# Designing a minibinder against a VapC family toxin

The target is a type II toxin-antitoxin system VapC family toxin from Catalimonadaceae.

Target sequence: MIDSNIVIYGSQAGYQYLRDYLGKQNIAISKVTLIEVLGYHLLKENEKIRLGQILSTCHQFTIDDVIIQKSIDLKQQKKMSLGDAIIAATALHYQRLLVTANTSDFSWISDLQIHNPIH

Starting binder sequence: NKPPPGETPGEKRQREADYALDVELMRSLFVNFADRLGDAIAAGSSPARIDYLRRMVERLGRNYQAVLAQ

Structure prediction before any mutation:
Amino acid sequence: MIDSNIVIYGSQAGYQYLRDYLGKQNIAISKVTLIEVLGYHLLKENEKIRLGQILSTCHQFTIDDVIIQKSIDLKQQKKMSLGDAIIAATALHYQRLLVTANTSDFSWISDLQIHNPIH
Amino acid sequence: NKPPPGETPGEKRQREADYALDVELMRSLFVNFADRLGDAIAAGSSPARIDYLRRMVERLGRNYQAVLAQ
């Protein structure tokens, strides 16, 4: 499972090694990642199309009641953004490795497996 | 891919870099799903999974061809 920053890096020049790494795996996102990536008000049309192509190839987890409850439980334990809580809760529930450049944001969550693919 | 009127040398370099990125990205997506389809067939995966991967390969192939034709 990947976060918004990994989607953005995978869309950029110089990150072919990241695209190669991700292409060896079944990539999943939370639907909150659609909002975070495609909701950016300064996106150019070509960037939106490029990001949309990447996102359309990912399995997309819905934010159902189980994910909402897990997200609530995480936010009650430590200050974290709504997006990070949903992403972490989704990765925990589906037992997915969380692939992120910001491992420090999630490292306090003991049952969450985390990997930073950025060189 | 038609250059806009009055394009500067810097703007041309950016447009060409964006096109090269689009080609490389679409190739990567297509090749990755084509490889996964081949692996799924070889492993005897479910008909539903093979059908899903086949539809993705067809879609990504059309998108890749469309970028190359610009």
């Amino acid at each position: 499972m990947i976060d918004s920053n990994i989607v953005i890096y995978g869309s950029q020049a110089g990150y072919q090694y990241l695209r190669d790494y991700l292409g060896k795996q079944n990539i999943a996102i939370s639907k909150v990642t659609l909002i975070e990536v495609l909701g950016y008000h300064l996106l150019k049309e070509n960037e939106k199309i490029r990001l949309g192509q990447i996102l359309s190839t990912c399995h997309q987890f819905t934010i159902d009641d189980v994910i909402i409850q897990k997200s609530i439980d995480l936010k009650q334990q430590k200050k974290m953004s709504l997006g990070d809580a949903i992403i972490a809760a989704t990765a925990l529930h589906y037992q997915r490795l969380l692939v992120t450049a910001n491992t420090s944001d999630f490292s306090w969550i003991s049952d969450l497996q985390i990997h930073n693919p950025i060189h | 891919n038609k250059p806009p009127p009055g394009e500067t040398p810097g703007e041309k370099r950016q447009r060409e870099a964006d096109y090269a990125l689009d080609v490389e990205l679409m190739r990567s997506l297509f090749v990755n799903f084509a490889d996964r389809l081949g692996d799924a067939i070889a492993a005897g995966s479910s008909p539903a999974r093979i059908d899903y991967l086949r539809r993705m390969v067809e879609r990504l192939g059309r998108n890749y061809q469309a970028v190359l034709a610009q």

All structures and binding outcomes described here come from computation, and none has been measured.

## Trial 1: N32A

The mutation N32A is predicted to strengthen binding relative to the starting design. In the binder's first helix, Ala32 rests against target Gly23, as Asn32 did. Nearby, binder Arg36 trades its hydrogen bond to target Asn26 for bonds to the backbone of Gly23 and Gln25. Glycine has no side chain, so a small residue opposite it may let the helix settle more closely. This variant becomes the current lead.

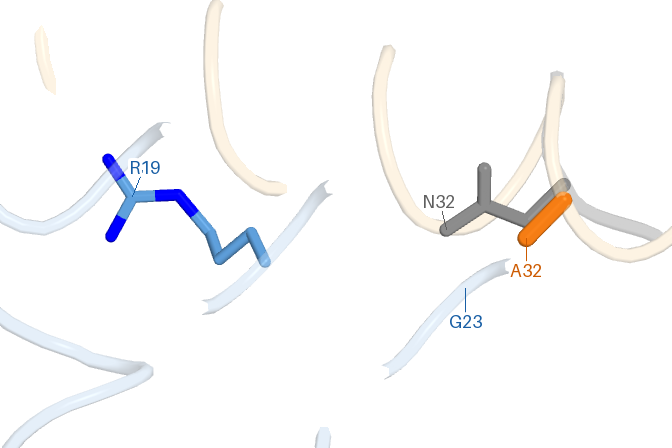
N32A near target Arg19 and Gly23, with the old side chain in gray, the new one in orange and target residues in blue. The close-ups each come from a single predicted structure, whose polar contacts are dashed; the text goes by what most predictions agree on, which may be fewer bonds.

## Trial 2: R36H

R36H scores far below the current lead. Binder Arg36 donates hydrogen bonds to the target backbone at Leu22, Gly23 and Gln25, whereas the histidine variant cannot be placed reliably on the target. In these surroundings, the shorter histidine probably cannot replace that network.

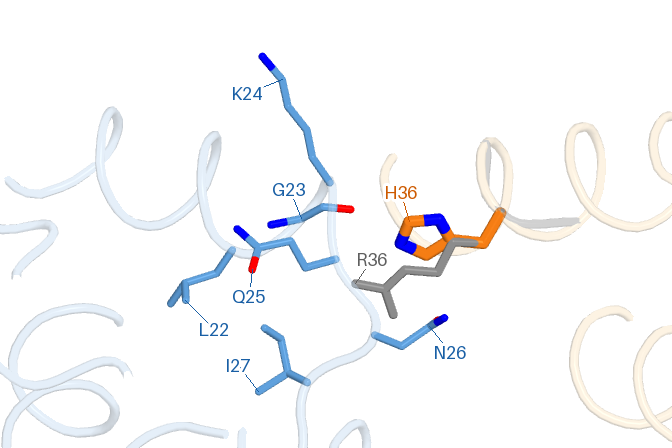
R36H overlaid on the earlier pose, beside target Leu22 through Ile27.

## Trial 3: D35E

With D35E, predicted binding is essentially unchanged. Neither aspartate nor the longer glutamate keeps a consistent contact with the target from this first-helix position, which fits the neutral result. The current lead retains Asp35.

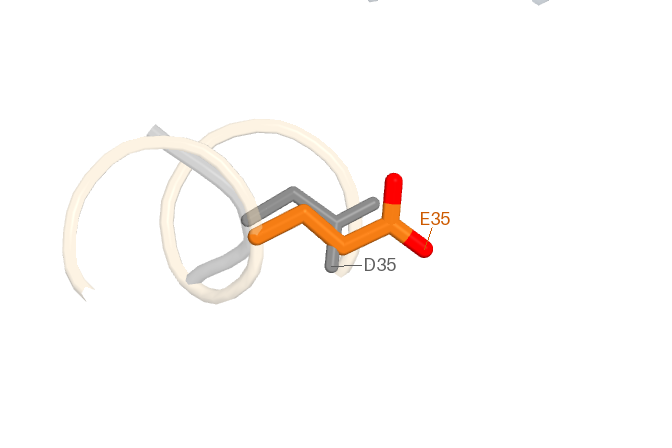
D35E, with no target residue near enough to be shown.

## Trial 4: M56S

M56S is expected to hurt binding badly and is not kept. Met56, in the binder's second helix, lies against target Thr57. Serine makes no lasting contact, and binder Arg59 also loses its hydrogen bond to target Ser56. The long methionine seems to bridge a gap that serine cannot span.

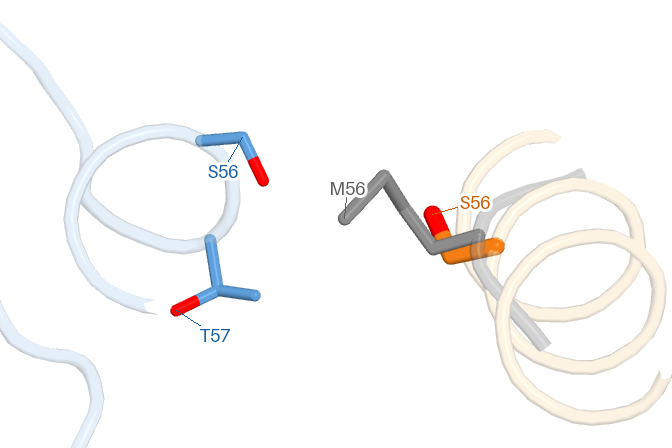
M56S opposite target Ser56 and Thr57.

## Trial 5: L25I, F33T, L60H and N63S

Together, L25I, F33T, L60H and N63S score far below the current lead. Binder Ile25 keeps leucine's contacts with target Arg50 and Ile54 and adds Ser11 and Arg19, while binder His60 still meets target Thr57. However, binder Thr33 and Met56 both lose hold of that threonine, Ser63 only grazes target Gln53 where Asn63 made a hydrogen bond, and binder Arg36 loses its bond to target Gly23. These losses may outweigh the gains, though no single mutation can be blamed.

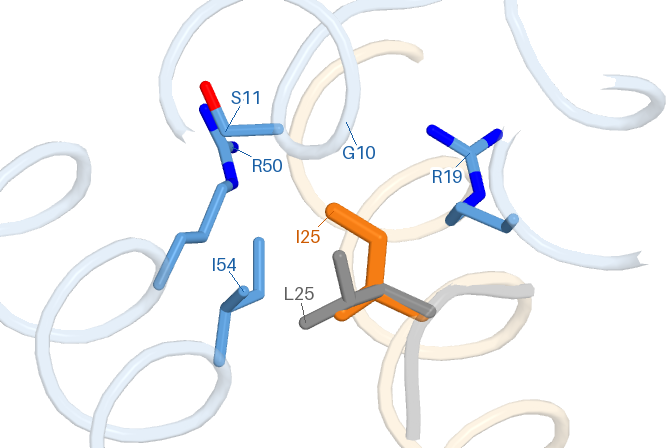
L25I among target Gly10, Ser11, Arg19, Arg50 and Ile54.

## Trial 6: L29V

L29V is predicted to weaken binding sharply. Leu29, in the binder's first helix, nestles against target Gln53 and Thr57, and with valine no dependable binding arrangement emerges. Valine is also hydrophobic, but it is shorter and branches next to the backbone, so it probably fills the space poorly and suits the helix less well.

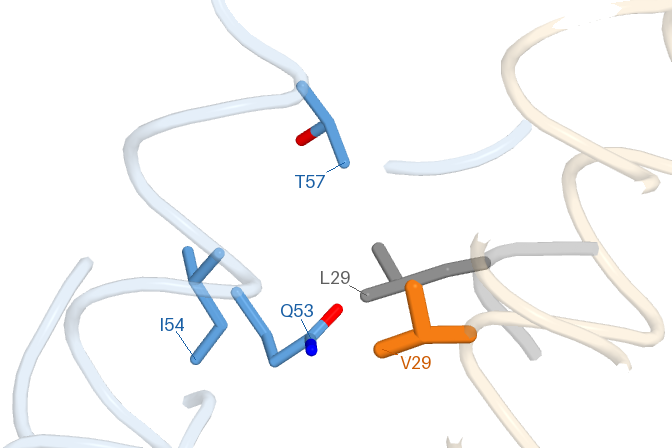
L29V beside target Gln53, Ile54 and Thr57.

## Trial 7: L29F

L29F also scores far below the current lead. Replacing the leucine that touches target Gln53 and Thr57 with a rigid aromatic ring leaves the binder's position uncertain. Since smaller and larger hydrophobic residues both fare poorly, the site appears to select for shape.

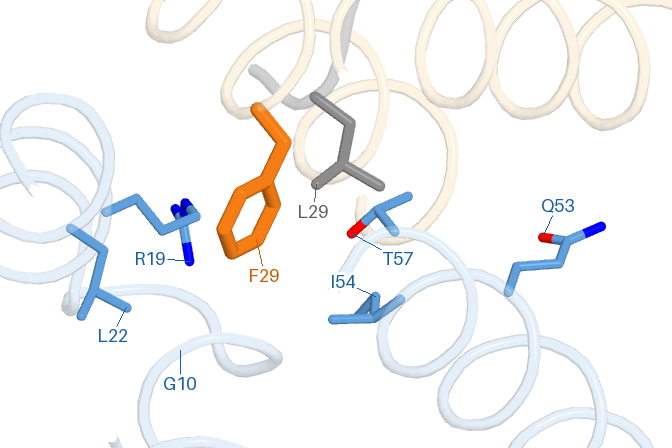
L29F with target Arg19, Leu22, Gln53, Ile54 and Thr57.

## Trial 8: D22R, L29F, R59A and L60I

The combination of D22R, L29F, R59A and L60I is expected to hurt greatly, and it yields no reliable complex. D22R puts a positive charge where binder Asp22 formed a salt bridge with target Arg50. R59A removes the side chain that hydrogen-bonds to target Ser56, and L60I reshapes a contact with target Thr57. L29F is very damaging alone, so the cost of the other mutations remains unknown.

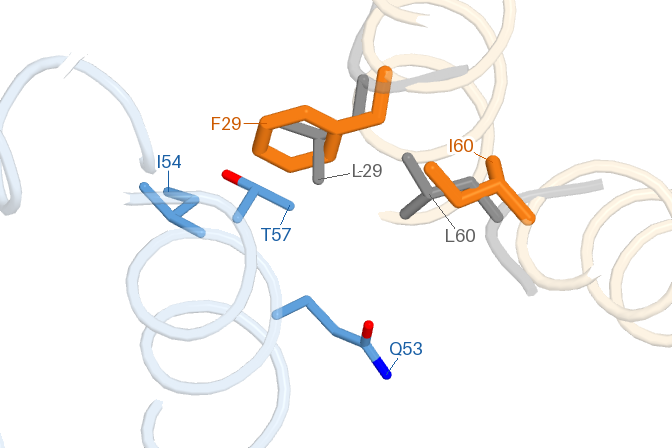
L29F and L60I superimposed on the earlier pose, near target Gln53, Ile54 and Thr57.

## Trial 9: D18I, E24V, A32G and R49K

A variant carrying D18I, E24V, A32G and R49K falls far below the current lead in predicted binding, and its placement is unresolved. Binder Asp18 and Arg49 had only marginal contacts, but Glu24 formed a salt bridge with target Arg19 that valine cannot make. Glycine also removes the methyl group resting on target Gly23 and tends to loosen helices. Either change could contribute.

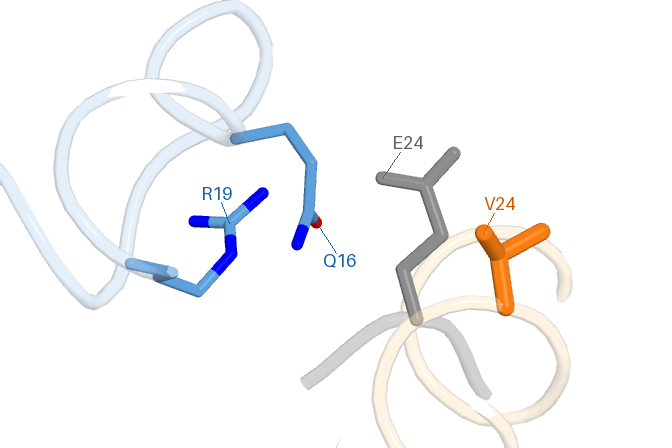
E24V overlaid on the earlier pose, facing target Gln16 and Arg19.

## Trial 10: L21F, E24D, L25H and L29F

L21F, E24D, L25H and L29F together are predicted to weaken binding severely, with no credible docked structure. Binder Leu21 had covered target Gln12, Ala13 and Arg50, and Leu25 had covered Arg50 and Ile54. Both become rings, while the acid paired with target Arg19 is shortened. Crowding is plausible, although L29F alone could account for the result.

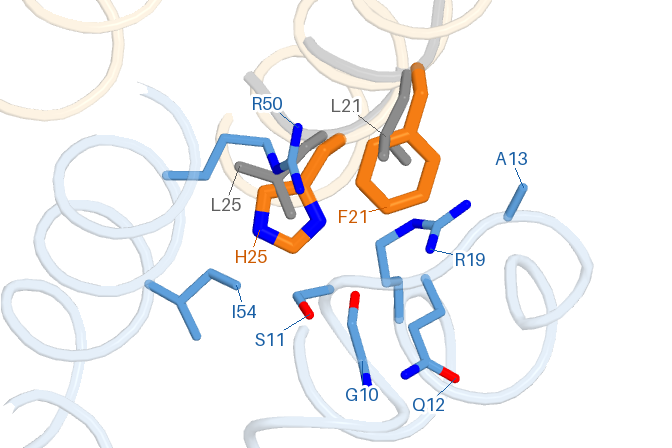
L21F and L25H near target Ser11, Gln12, Ala13, Arg19, Arg50 and Ile54.

## Trial 11: S28D, D35E, R36H and N63K

The set S28D, D35E, R36H and N63K scores above the current lead and replaces it. Binder Asp28 gives up serine's hydrogen bond to target Gln16 but forms a salt bridge with Arg19. Binder Glu35 now pairs with target Lys24, and His36 leans on that lysine while hydrogen-bonding to the Gly23 backbone. Binder Lys63 preserves the bond to target Gln53. Elsewhere, binder Glu24 reaches the target's Gly14 backbone and Leu25 gains contact with Arg19 and Gln53, while binder Leu29 and Leu60 ease away from target Thr57.

The new charge pairs plausibly drive the gain, but no mutation can be credited individually. Alone, D35E was neutral and R36H very harmful, so a substitution's effect can depend on its companions.

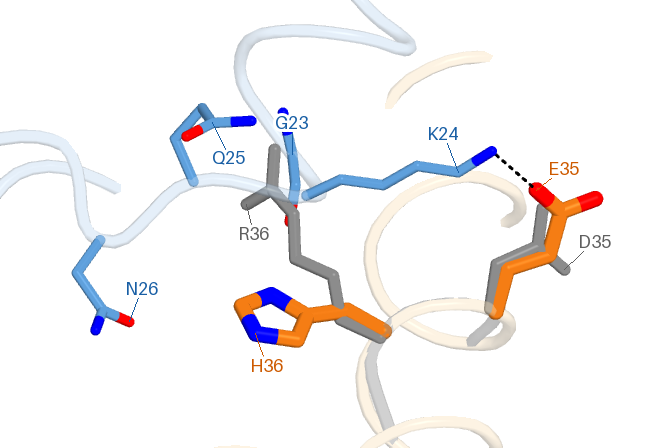
R36H and D35E near target Gly23 through Asn26, with the old binder superimposed on the new pose.

## Trial 12: M56K

M56K is expected to hurt binding. Like methionine, binder Lys56 reaches target Thr57, and it adds a hydrogen bond to that residue's backbone. Yet binder Arg59 loses its bond to the target's Ser56 backbone, Ala32 loses contact with target Gly23, and Glu35 sits less closely on target Lys24. Lysine's length may explain why the penalty is milder than serine's, but the current lead keeps methionine.

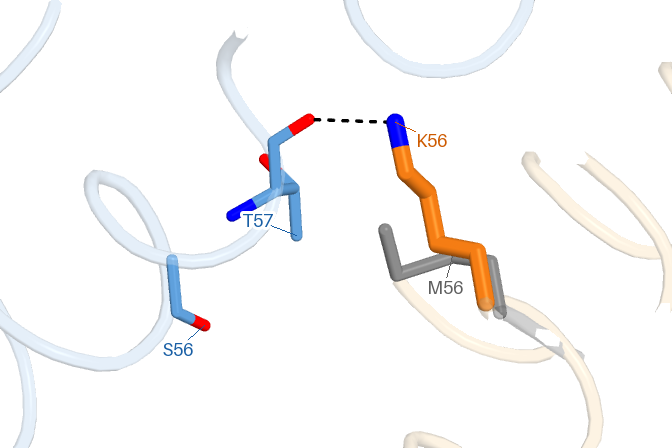
M56K next to target Ser56 and Thr57.

## Trial 13: R49E

R49E is predicted to strengthen binding and joins the current lead. Arg49, in the binder's second helix, had a hydrogen bond to target Asn26, which glutamate merely brushes. Farther away, binder Leu25 gains contact with target Ser11. These contacts do not readily explain the gain, though less positive charge may suit a target surface bearing Arg19 and Lys24.

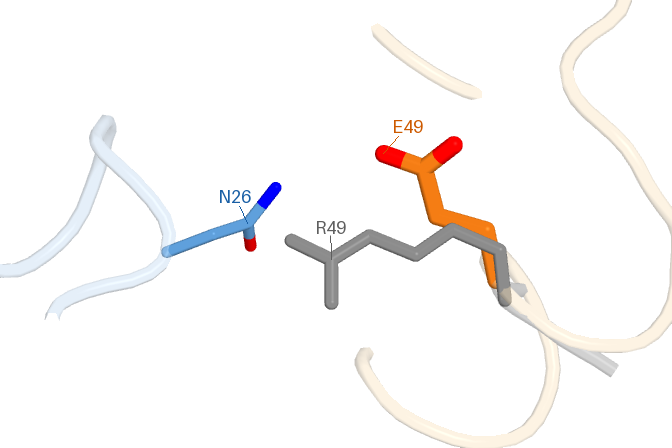
R49E near target Asn26.

## Trial 14: L21W

L21W scores far below the current lead. Binder Leu21 fits against target Gln12, Ala13 and Arg50, where a loop meets a helix, but the tryptophan variant finds no convincing position. The large indole ring is probably too bulky for this junction.

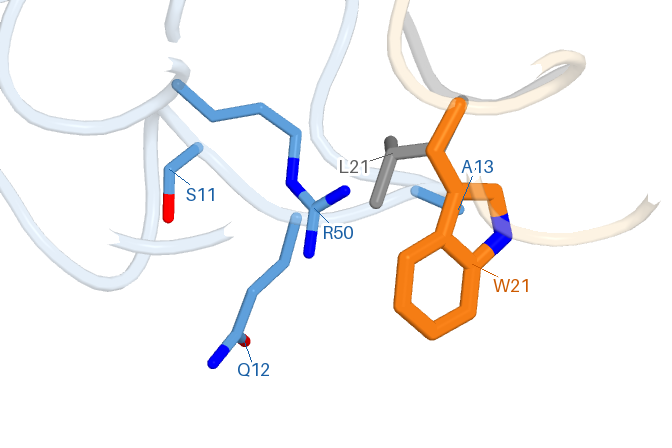
L21W beside target Ser11, Gln12, Ala13 and Arg50.

## Trial 15: D28A

D28A is expected to hurt considerably. Binder Asp28 touches target Gln16 and forms a salt bridge with Arg19, and with alanine the modelled complex becomes unreliable. The original serine also made a polar contact here, so the site seems to need a side chain that can engage one of those residues.

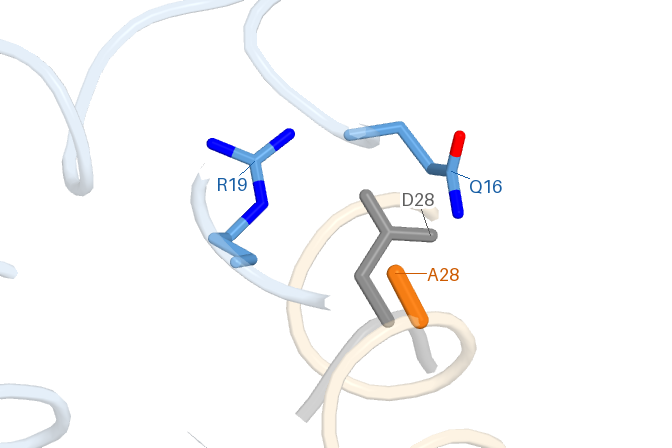
D28A laid over the earlier pose, opposite target Gln16 and Arg19.

## Trial 16: D22W, E24Y, L29E and L60S

Predicted binding weakens drastically with D22W, E24Y, L29E and L60S, and no trustworthy arrangement remains. The aromatic residues remove the salt bridges from binder Asp22 to target Arg50 and from binder Glu24 to target Arg19. L29E puts a charge where leucine lay against target Arg19 and Gln53, while binder Leu60 had only skimmed target Thr57. The first three changes look most disruptive, but their effects cannot be separated.

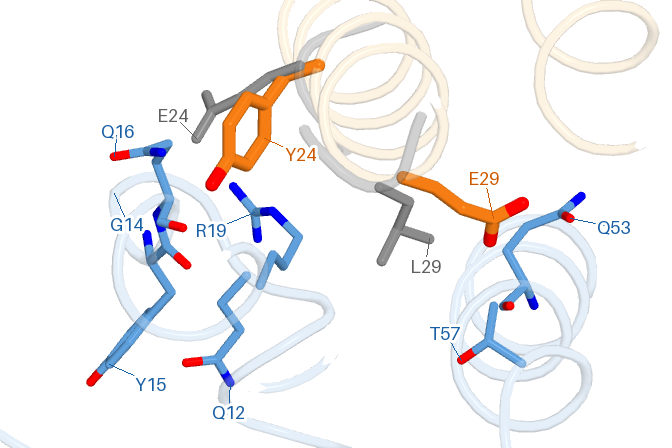
E24Y and L29E overlaid on the earlier pose, near target Gly14, Gln16, Arg19, Gln53 and Thr57.

## Trial 17: L21E, A32N, F33Q and H36R

Combining L21E, A32N, F33Q and H36R gives a design that scores far below the current lead and has no well-defined placement. Asn32 and Arg36 restore the starting residues opposite target Gly23. The other mutations make hydrophobic contacts polar: binder Leu21 against target Gln12, Ala13 and Arg50, and binder Phe33 against target Gly23 and Thr57. Losing that packing is a plausible cause, though the reversions may contribute.

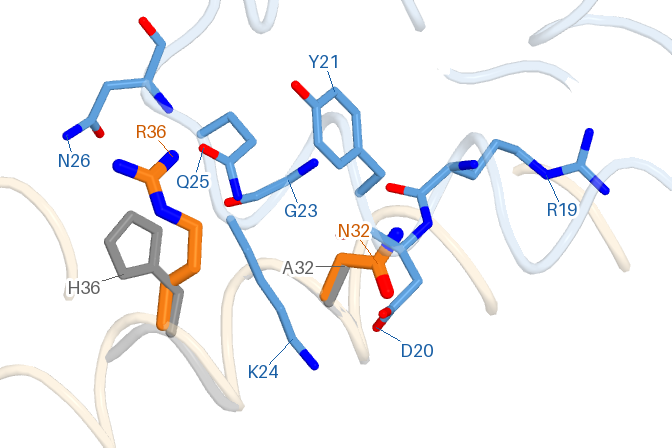
H36R and A32N superimposed on the earlier pose, by target Asp20, Gly23, Lys24 and Asn26.

## Trial 18: E24A, L29V, F33I and E35L

The mutations E24A, L29V, F33I and E35L are expected to hurt heavily, and the binder again cannot be positioned with confidence. Binder Glu24 and Glu35 lose the charges that paired with target Arg19 and Lys24, and the side chains at 29 and 33 shrink. Any relief of the repulsion between binder Glu35 and target Asp20 appears insufficient. L29V was already very harmful alone, which obscures the other effects.

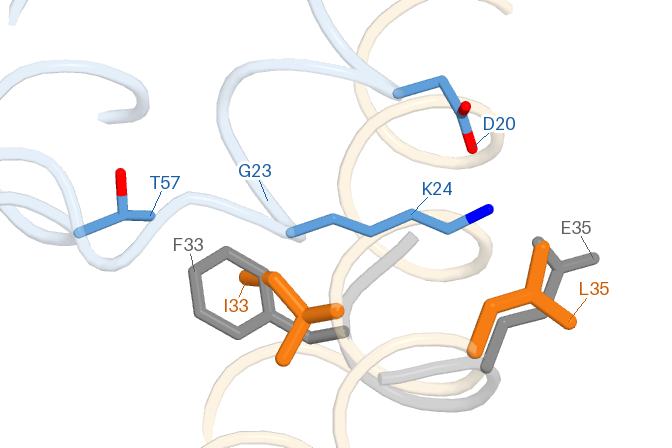
E35L and F33I laid over the earlier pose, with target Asp20, Gly23, Lys24 and Thr57.

## Trial 19: L29Y

L29Y is predicted to weaken binding greatly and is not kept. Binder Tyr29 stays against target Arg19, reaches Ile54 and hydrogen-bonds to the Gly10 backbone. However, binder residues 25, 26 and 29 no longer pack against target Gln53, and Lys63 loses its hydrogen bond to it, although it still touches. The ring seems to gain its new bond at the expense of the surrounding fit.

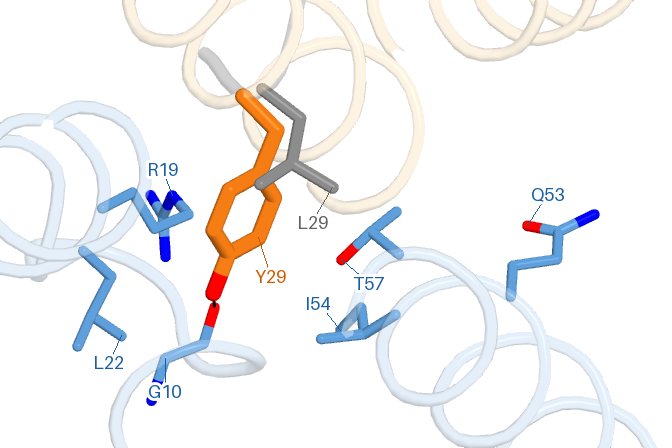
L29Y among target Gly10, Arg19, Leu22, Gln53, Ile54 and Thr57.

## The final design

The best design comes from trial 13 and carries S28D, N32A, D35E, R36H, R49E and N63K. It scores far above the starting design, and its interface is predicted with confidence.

Final binder sequence: NKPPPGETPGEKRQREADYALDVELMRDLFVAFAEHLGDAIAAGSSPAEIDYLRRMVERLGRKYQAVLAQ

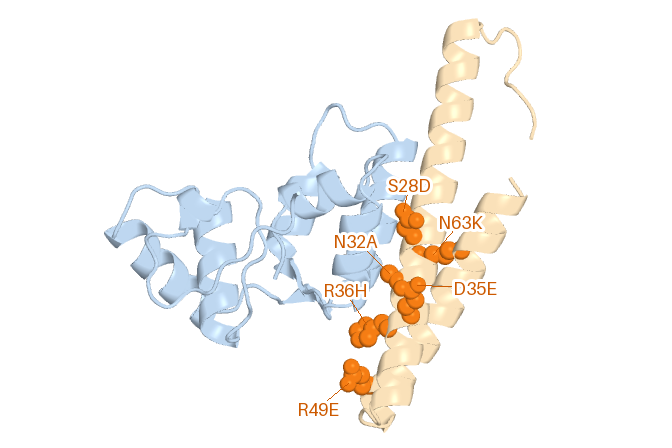
The final complex, with the target in pale blue, the binder in pale orange and side chains that differ from the start as orange spheres.

## What this target wants from a binder

The predictions favor a helix with a closely fitted hydrophobic face. Binder Leu21 covers target Gln12, Ala13 and Arg50, while Leu25, Met26 and Leu29 gather around target Gln53, with the two leucines also touching Arg19. Binder Phe33 spans target Gly23 and Thr57, and a small alanine at 32 suits the approach to Gly23. Single mutations support Leu21, Leu29 and Ala32 directly, whereas Leu25 and Phe33 were changed only in groups and Met26 never.

Around this face, the predictions favor acids that meet the target's positive charges: binder Asp18 and Asp22 with Arg50, Glu24 and Asp28 with Arg19, and Glu35 with Lys24. Position 36 bonds to the target's Gly23 backbone, with histidine favored only alongside its companion mutations. On the second helix, the long, uncharged Met56 rests on target Thr57, Arg59 and Lys63 hydrogen-bond to target Ser56 and Gln53, and glutamate is preferred to arginine at 49.

The predictions disfavor tryptophan at binder position 21, valine or aromatic rings at 29, alanine at 28, and serine or lysine at 56. They also warn against trading established packing for an extra hydrogen bond.